Nanobody substitutions at the surface of a SnoaL-like domain

The nanobody covers a patch of a SnoaL-like domain-containing protein where a helix, a strand edge and several loops meet. This surface mixes acidic and basic side chains with aromatic and other nonpolar ones, and it exposes backbone groups for hydrogen bonding.

Target sequence: MSDMRTSREQTVRHLYAAYLDDRKDIVGAMLTEDFTFSSPRDDHIDRATYFERCWPKEPVFRGFDIEFLAIDGDEAVVRYRAEKWDGGSFRNIECFRFRGDKIASVDVYFGRNL

Starting nanobody (VHH) sequence: EVQLVESGGGLVQAGGSLRLSCAASGFTLSDHATGWYRQAPGKQRVVVASIAVSGRTYYPDSVKGRFTISRDNAKNTVYLQMNSLKPEDTAVYYCKKNKGIDLPPRVHWGQGTQVTVSS

Residues are numbered sequentially along each chain, not by an antibody scheme. All structures and binding effects here are model predictions, so experiments might show something different. Each variant is made from, and compared with, the best design so far, called the template.

1. If the binder is given I101F, it will likely bind the target far worse. Ile101 in CDR3 rests against Tyr16 and Ala17 on the target's helix and Phe64 on its strand. With phenylalanine, no reliable bound arrangement is predicted. Aromatic neighbours might seem to welcome another ring, but this one is probably too bulky for the space between them.

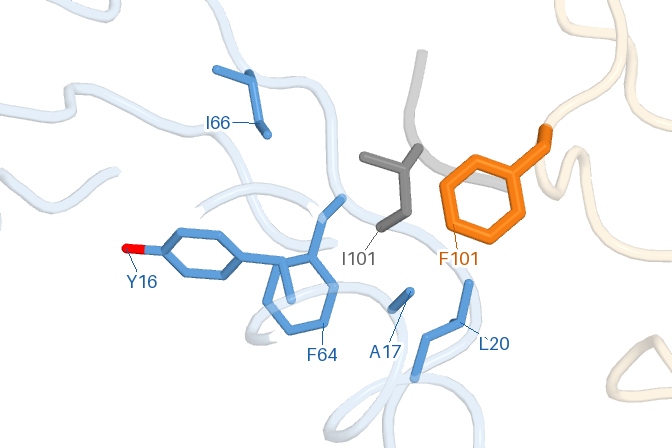
I101F laid onto the template's pose, with the old side chain gray, the new one orange, and target Tyr16, Ala17, Leu20, Phe64 and Ile66 blue. Only one of the repeated predictions is pictured each time, with dashes for its possible hydrogen bonds; the text goes by what most predictions agree on, which may be fewer bonds.

2. Once the T34V variant is considered, binding is expected to stay about level with the template. Thr34 in CDR1 only grazes target Trp85, and valine does the same. Trading a hydroxyl for a methyl preserves the shape and apparently matters little with so slight a contact. Thr34 stays.

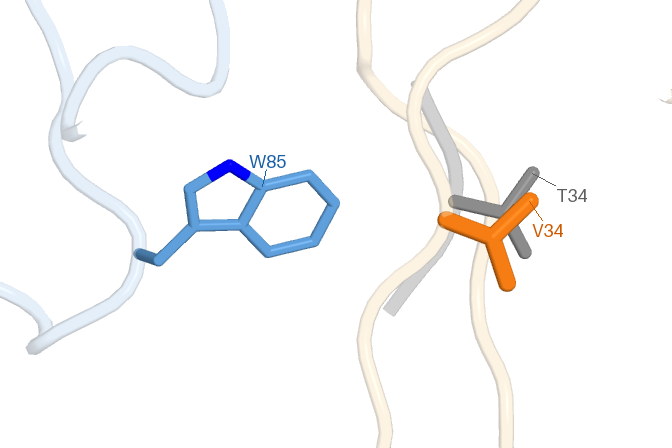
T34V beside target Trp85.

3. Introduce R56I and what you get is a steep decline in predicted binding. Arg56 in CDR2 forms a salt bridge with target Asp22, hydrogen bonds to the backbone of target Pro56 and Lys57, and lies along Glu58 and Pro59. Isoleucine is shorter and can supply neither the charge nor those hydrogen bonds, which probably explains why the variant cannot be placed on the target with confidence.

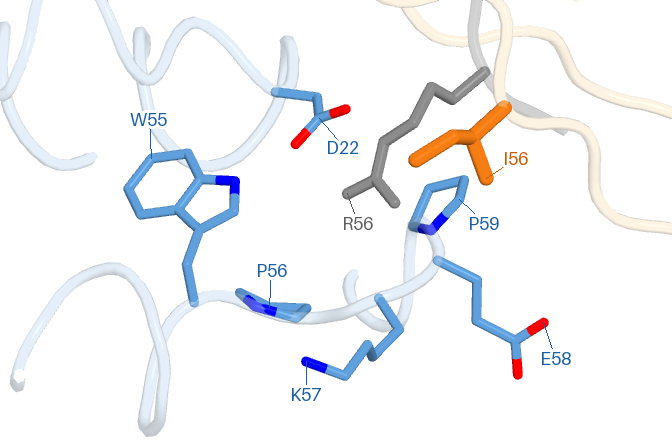
R56I with target Asp22 and the stretch from Trp55 to Pro59.

4. Introduced into the binder, K96R gives a predicted affinity that is essentially conserved. Lys96 in CDR3 lies against target Arg62, although both are positive. Arginine gives up that contact and just brushes target Trp85, while binder Asp102 gains a backbone hydrogen bond with target Phe64. These shifts bring no clear net benefit, and the template keeps lysine.

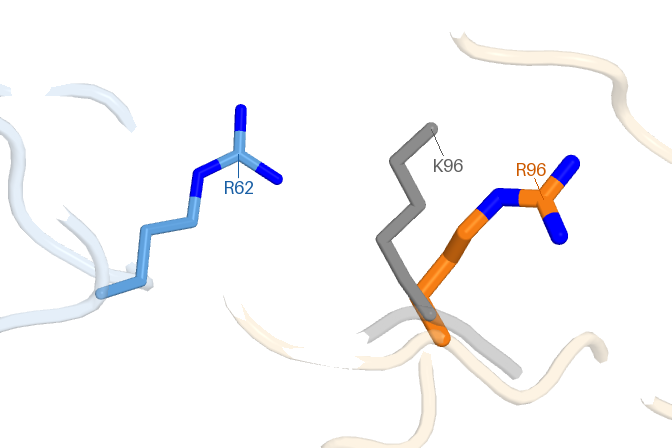
K96R near target Arg62.

5. If the binder is given A52G, it will likely bind much more weakly. Ala52 in CDR2 sits against target Pro59, and the glycine variant yields no convincing complex. Losing the methyl removes a nonpolar contact and may also loosen a loop whose neighbouring residues need precise placement for their hydrogen bonds.

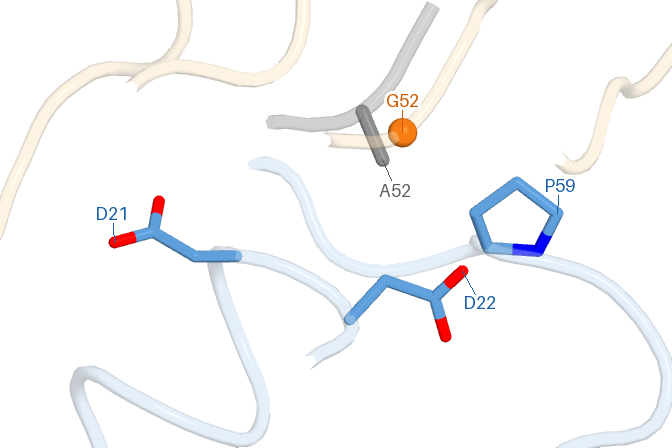
A52G with target Asp21, Asp22 and Pro59.

6. With the V53N variant, binding is expected to decrease relative to the template. Valine and asparagine at this CDR2 position both lean on target Asp21, but the salt bridge from framework Lys64 to target Glu58 disappears. The local contact explains little, though the branched valine may support the loop's shape better.

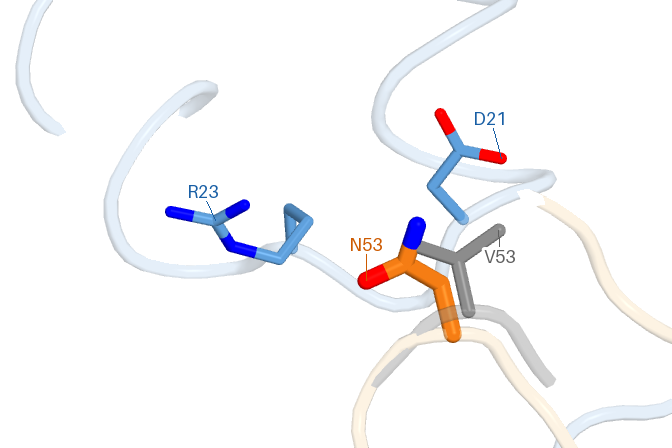
V53N beside target Asp21 and Arg23.

7. Introduce N98A and you get an improvement in predicted binding. Asn98 in CDR3 contacts target Arg62 and Trp85, and alanine keeps both partners. A plausible reading is that a methyl fits between the arginine and the indole ring without the cost of stripping water from a polar amide. N98A is carried forward into the template.

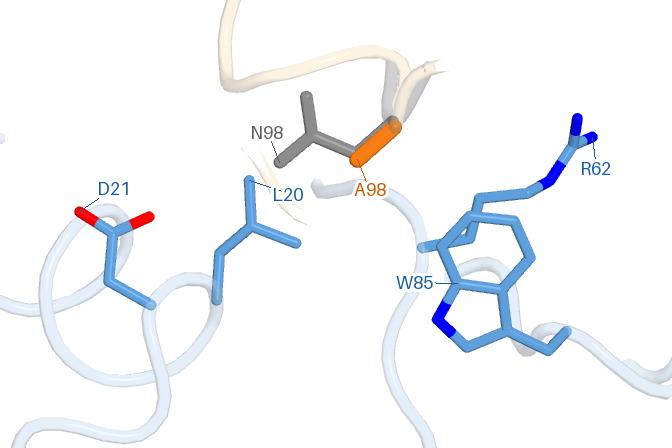
N98A among target Leu20, Asp21, Arg62 and Trp85.

8. Introduced into the new template, A98G gives a computed affinity that is severely compromised. Glycine hardly reaches target Arg62 and Trp85, which alanine was nestled against. Binder Ala52 also loses contact with target Asp22, and binder Lys96 comes close to the like charge of Arg62. The methyl seems to be needed to fill space, to restrain the backbone, or both.

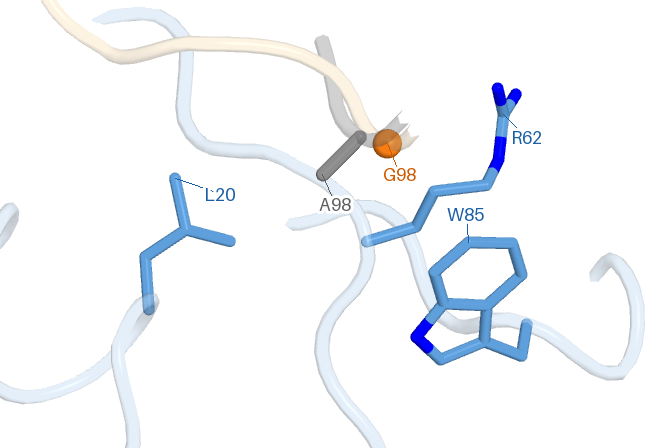
A98G with target Leu20, Arg62 and Trp85.

9. If the binder is given Y58R, it will likely bind the target far worse. Tyr58 in CDR2 lies against target Glu58 and Pro59, whereas the arginine variant has no dependable binding mode. A positive charge near a glutamate sounds attractive, but it apparently cannot replace the broad surface that an aromatic ring offers this loop.

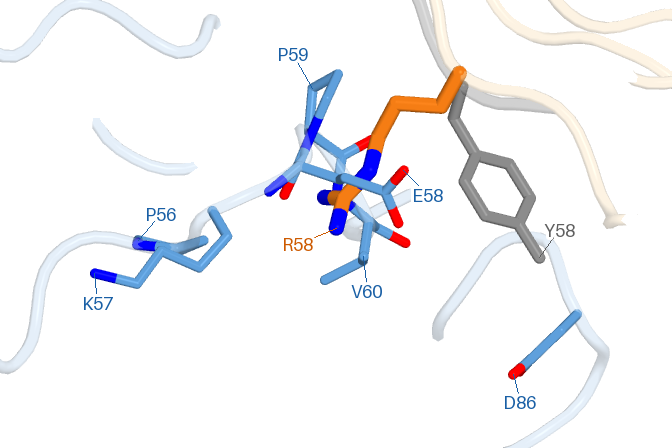
Y58R laid onto the template's pose, with target Pro56 through Val60 and Asp86.

10. Once I101V is in place, binding is expected to increase relative to the template. Isoleucine touches target Tyr16, Ala17 and Phe64, while valine in this model keeps only Ala17. Its CDR3 neighbours gain, however: Lys99 forms a salt bridge with target Asp65, Gly100 makes a backbone hydrogen bond with target Arg62, and Asp102 comes against Asp65. The smaller side chain may let the loop settle closer to the target's strand. I101V joins the template.

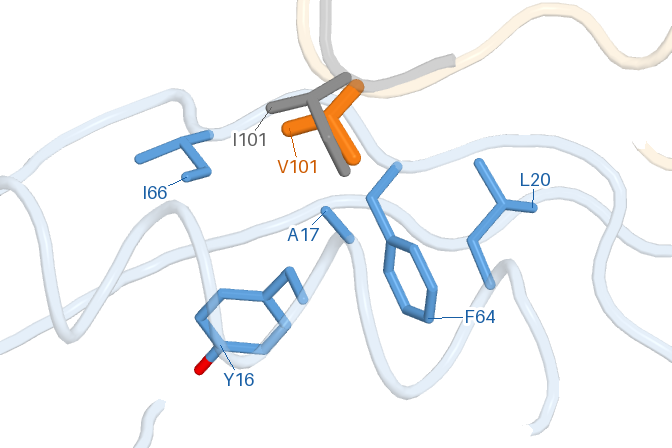
I101V among target Tyr16, Ala17, Leu20, Phe64 and Ile66.

11. Introduce V53N, now on the N98A+I101V template, and the result is a large decline in modelled binding. Contact with target Asp21 again survives, and this time binder Tyr58 loses its hold on target Pro59. In both backgrounds the lost contact lies elsewhere, which suggests an effect on how CDR2 sits, although the contacts do not account for the size of the drop.

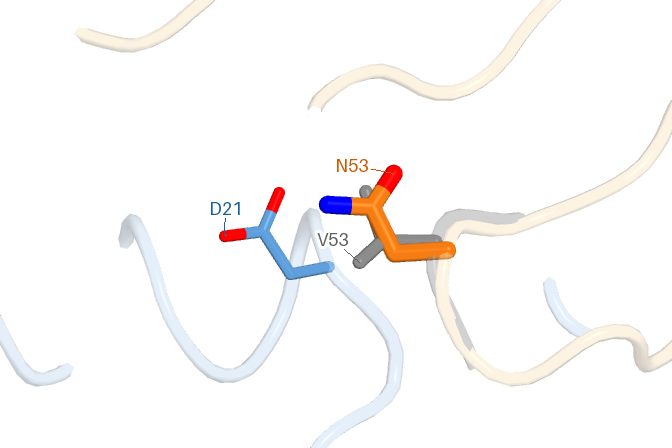
V53N next to target Asp21.

12. Introduced into the binder, R56Q gives a predicted affinity that is sharply reduced. The template's arginine ties target Asp22 to the backbone of Pro56 and Lys57 while touching Pro59, and no trustworthy complex emerges with glutamine. Glutamine can donate hydrogen bonds but is shorter and neutral. Taken with R56I, this suggests that the site needs arginine's reach and charge.

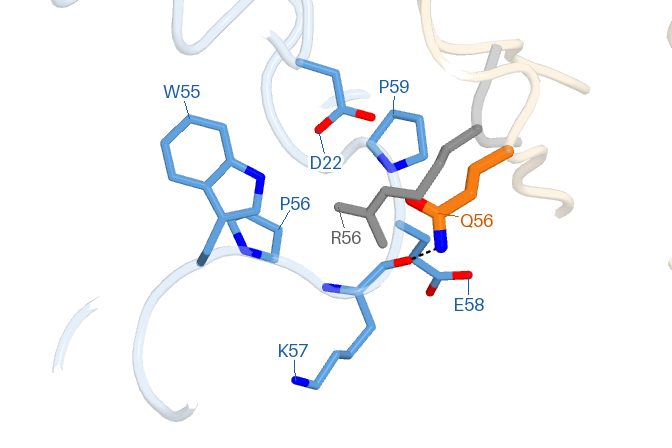
R56Q with target Asp22 and Trp55 through Pro59.

13. If the binder is given S54K, it will likely bind far less well. Ser54 in CDR2 makes a backbone hydrogen bond with target Asp21 and tucks against Asp22, hydrogen bonding to it as well. The lysine variant finds no well-defined position on the target. Despite the acidic surroundings, a long cation probably cannot fit where the small hydroxyl does.

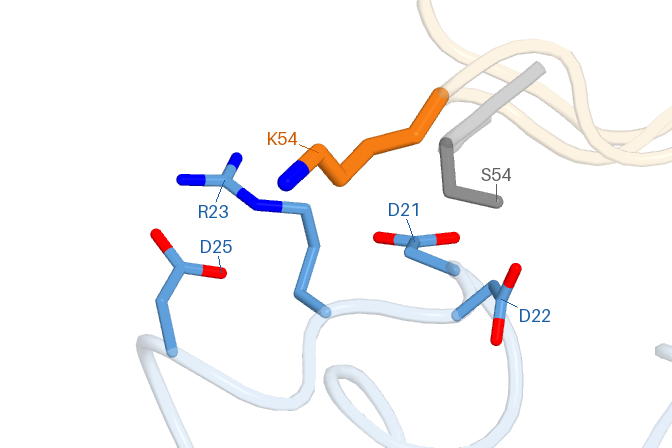
S54K near target Asp21, Asp22, Arg23 and Asp25.

14. With the P105D variant, binding is expected to rise above that of the template. Pro105 in CDR3 has no lasting contact with the target, whereas aspartate forms a salt bridge with target Arg62. Binder Lys99 now also lies against that arginine, and binder Lys96 moves near it. The carboxylate plausibly adds an attraction while easing this gathering of positive charges. P105D is carried forward.

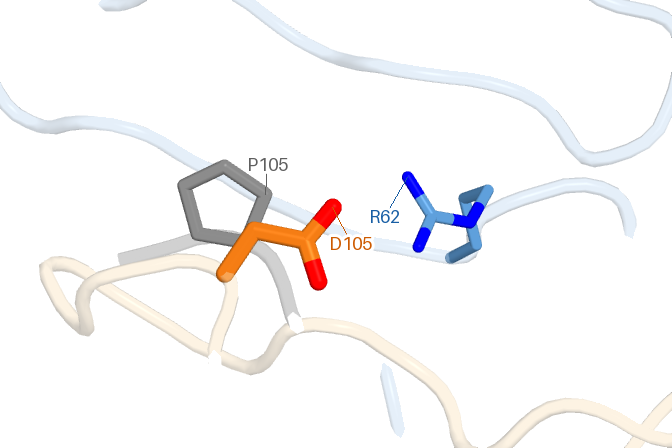
P105D beside target Arg62.

15. Introduce D102S and what you get is no real shift in predicted binding. Asp102 in CDR3 forms a salt bridge with target Arg13 but also sits near the negative target Asp65. Serine keeps the hydrogen bonds to the backbone of target Phe64 and Ile66, while shedding both charge interactions and the packing against Ile66. Binder Gly100 loses its backbone bond to target Arg62 too. The losses and the relieved repulsion may roughly cancel, and Asp102 stays.

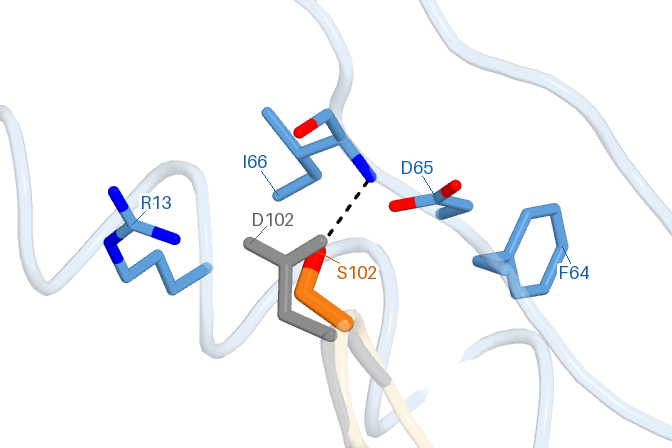
D102S with target Arg13, Phe64, Asp65 and Ile66.

16. Introduced into the current template, T34V gives a modelled affinity that is about unchanged. As before, either side chain only skims target Trp85, so the CDR3 substitutions do not seem to have made this position more important. Threonine is retained.

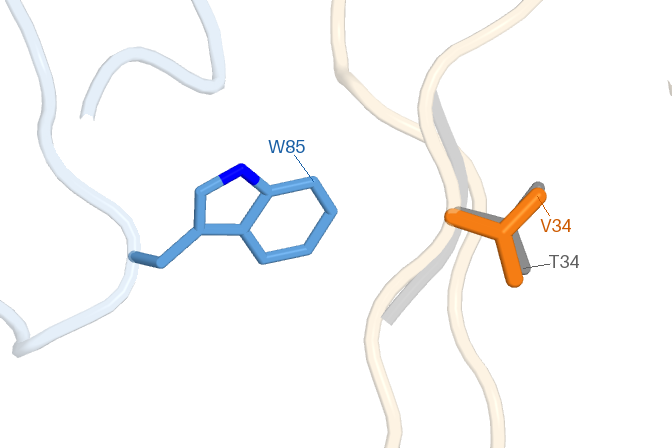
T34V next to target Trp85.

17. If the binder is given V101P, it will likely bind the target worse. In the current template, Val101 touches target Tyr16, Ala17, Phe64 and Ile66, and proline keeps all but Phe64. Elsewhere, binder Lys64 loses its salt bridge to target Glu58, Ala98 leaves target Trp85, and Lys99 no longer rests on target Arg62. New contacts, including a hydrogen bond from binder Tyr37 to Arg62, do not appear to compensate. Proline's constrained backbone may shift how the whole binder sits.

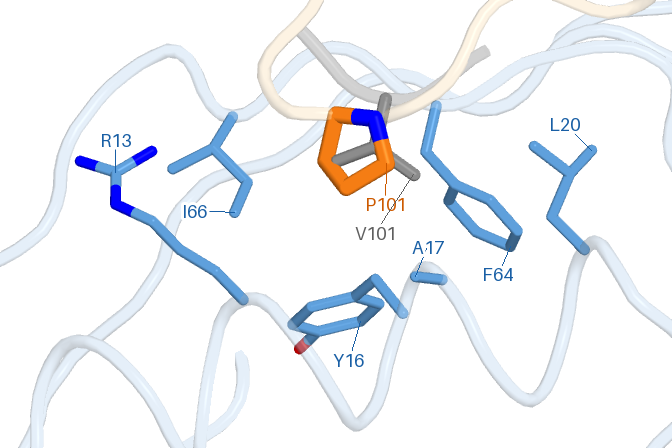
V101P among target Arg13, Tyr16, Ala17, Leu20, Phe64 and Ile66.

18. Once the Y58K variant is considered, binding is expected to fall far below that of the template. Lysine keeps tyrosine's contacts with target Glu58 and Pro59, and even adds a salt bridge to Asp22 and a hydrogen bond to the Pro56 backbone. Its neighbours rearrange, though: binder Ser54 loses its backbone bond with target Asp21, binder Val47 leaves target Asp86, and Pro59 meets binder Val47 and Ser50 in place of Ala52. As with Y58R, the ring seems to matter for seating CDR2 in a way that a positive charge cannot replace.

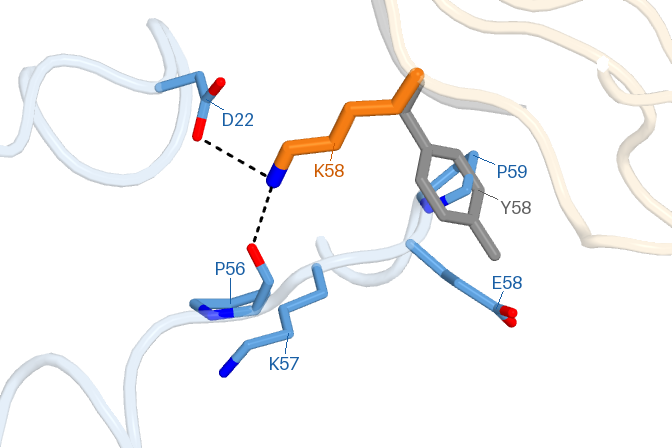
Y58K with the old binder laid onto the new pose, showing target Asp22 and Pro56 through Pro59.

19. Introduce A98E and you get a major decline in computed binding. Alanine fits against target Arg62 and Trp85, while glutamate leaves the binder without a credible placement. Pairing with the arginine is conceivable, but the site is probably too cramped for a long, charged side chain, in keeping with alanine's advantage over asparagine.

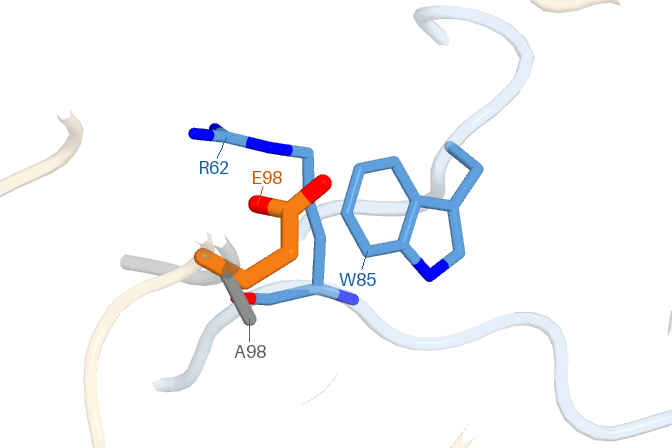
A98E laid onto the template's pose, with target Arg62 and Trp85.

The best design overall is N98A+I101V+P105D. It is predicted to bind far better than the starting nanobody, and its interface is modelled with confidence.

Final sequence: EVQLVESGGGLVQAGGSLRLSCAASGFTLSDHATGWYRQAPGKQRVVVASIAVSGRTYYPDSVKGRFTISRDNAKNTVYLQMNSLKPEDTAVYYCKKAKGVDLPDRVHWGQGTQVTVSS

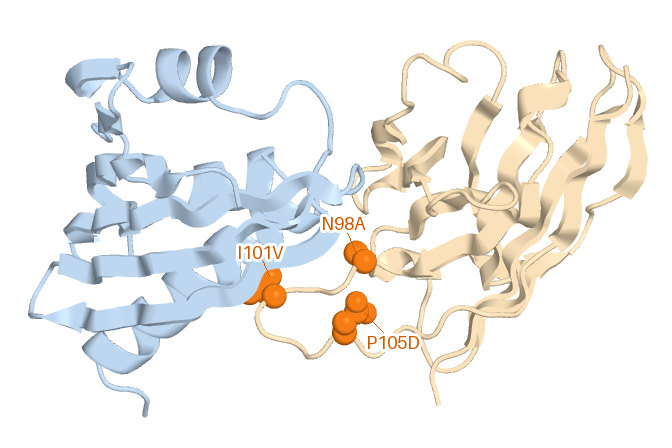
The whole final complex, with the target pale blue, the binder pale orange, and the side chains that differ from the start as orange spheres.

In CDR2, the predictions favor a close fit to the target's Asp21, Asp22 and the loop around Pro59. That means alanine at binder position 52, valine over asparagine at 53, a small hydrogen-bonding serine at 54, arginine at 56 and the tyrosine ring at 58. Framework Tyr37 and Val47, with CDR2 Ser50, cover target Trp85, although none of them is varied here.

In CDR3, they favor a loop that runs along the target's strand, with binder Lys99, Gly100 and Asp102 making backbone hydrogen bonds and Lys99 pairing with target Asp65 and Glu83. Position 98 does best with a methyl, 101 with a compact branched hydrophobe, and 105 with an acid that can reach target Arg62. Binder positions 34, 96 and 102 tolerate the substitutions tried.

The predictions argue against glycine at binder positions 52 and 98, glutamate at 98, phenylalanine or proline at 101, and neutral replacements for Arg56. They also disfavor long cations at 54 and 58, despite the acidic target residues nearby. On this surface, a complementary charge appears to help when it can be added without displacing a side chain that already fits.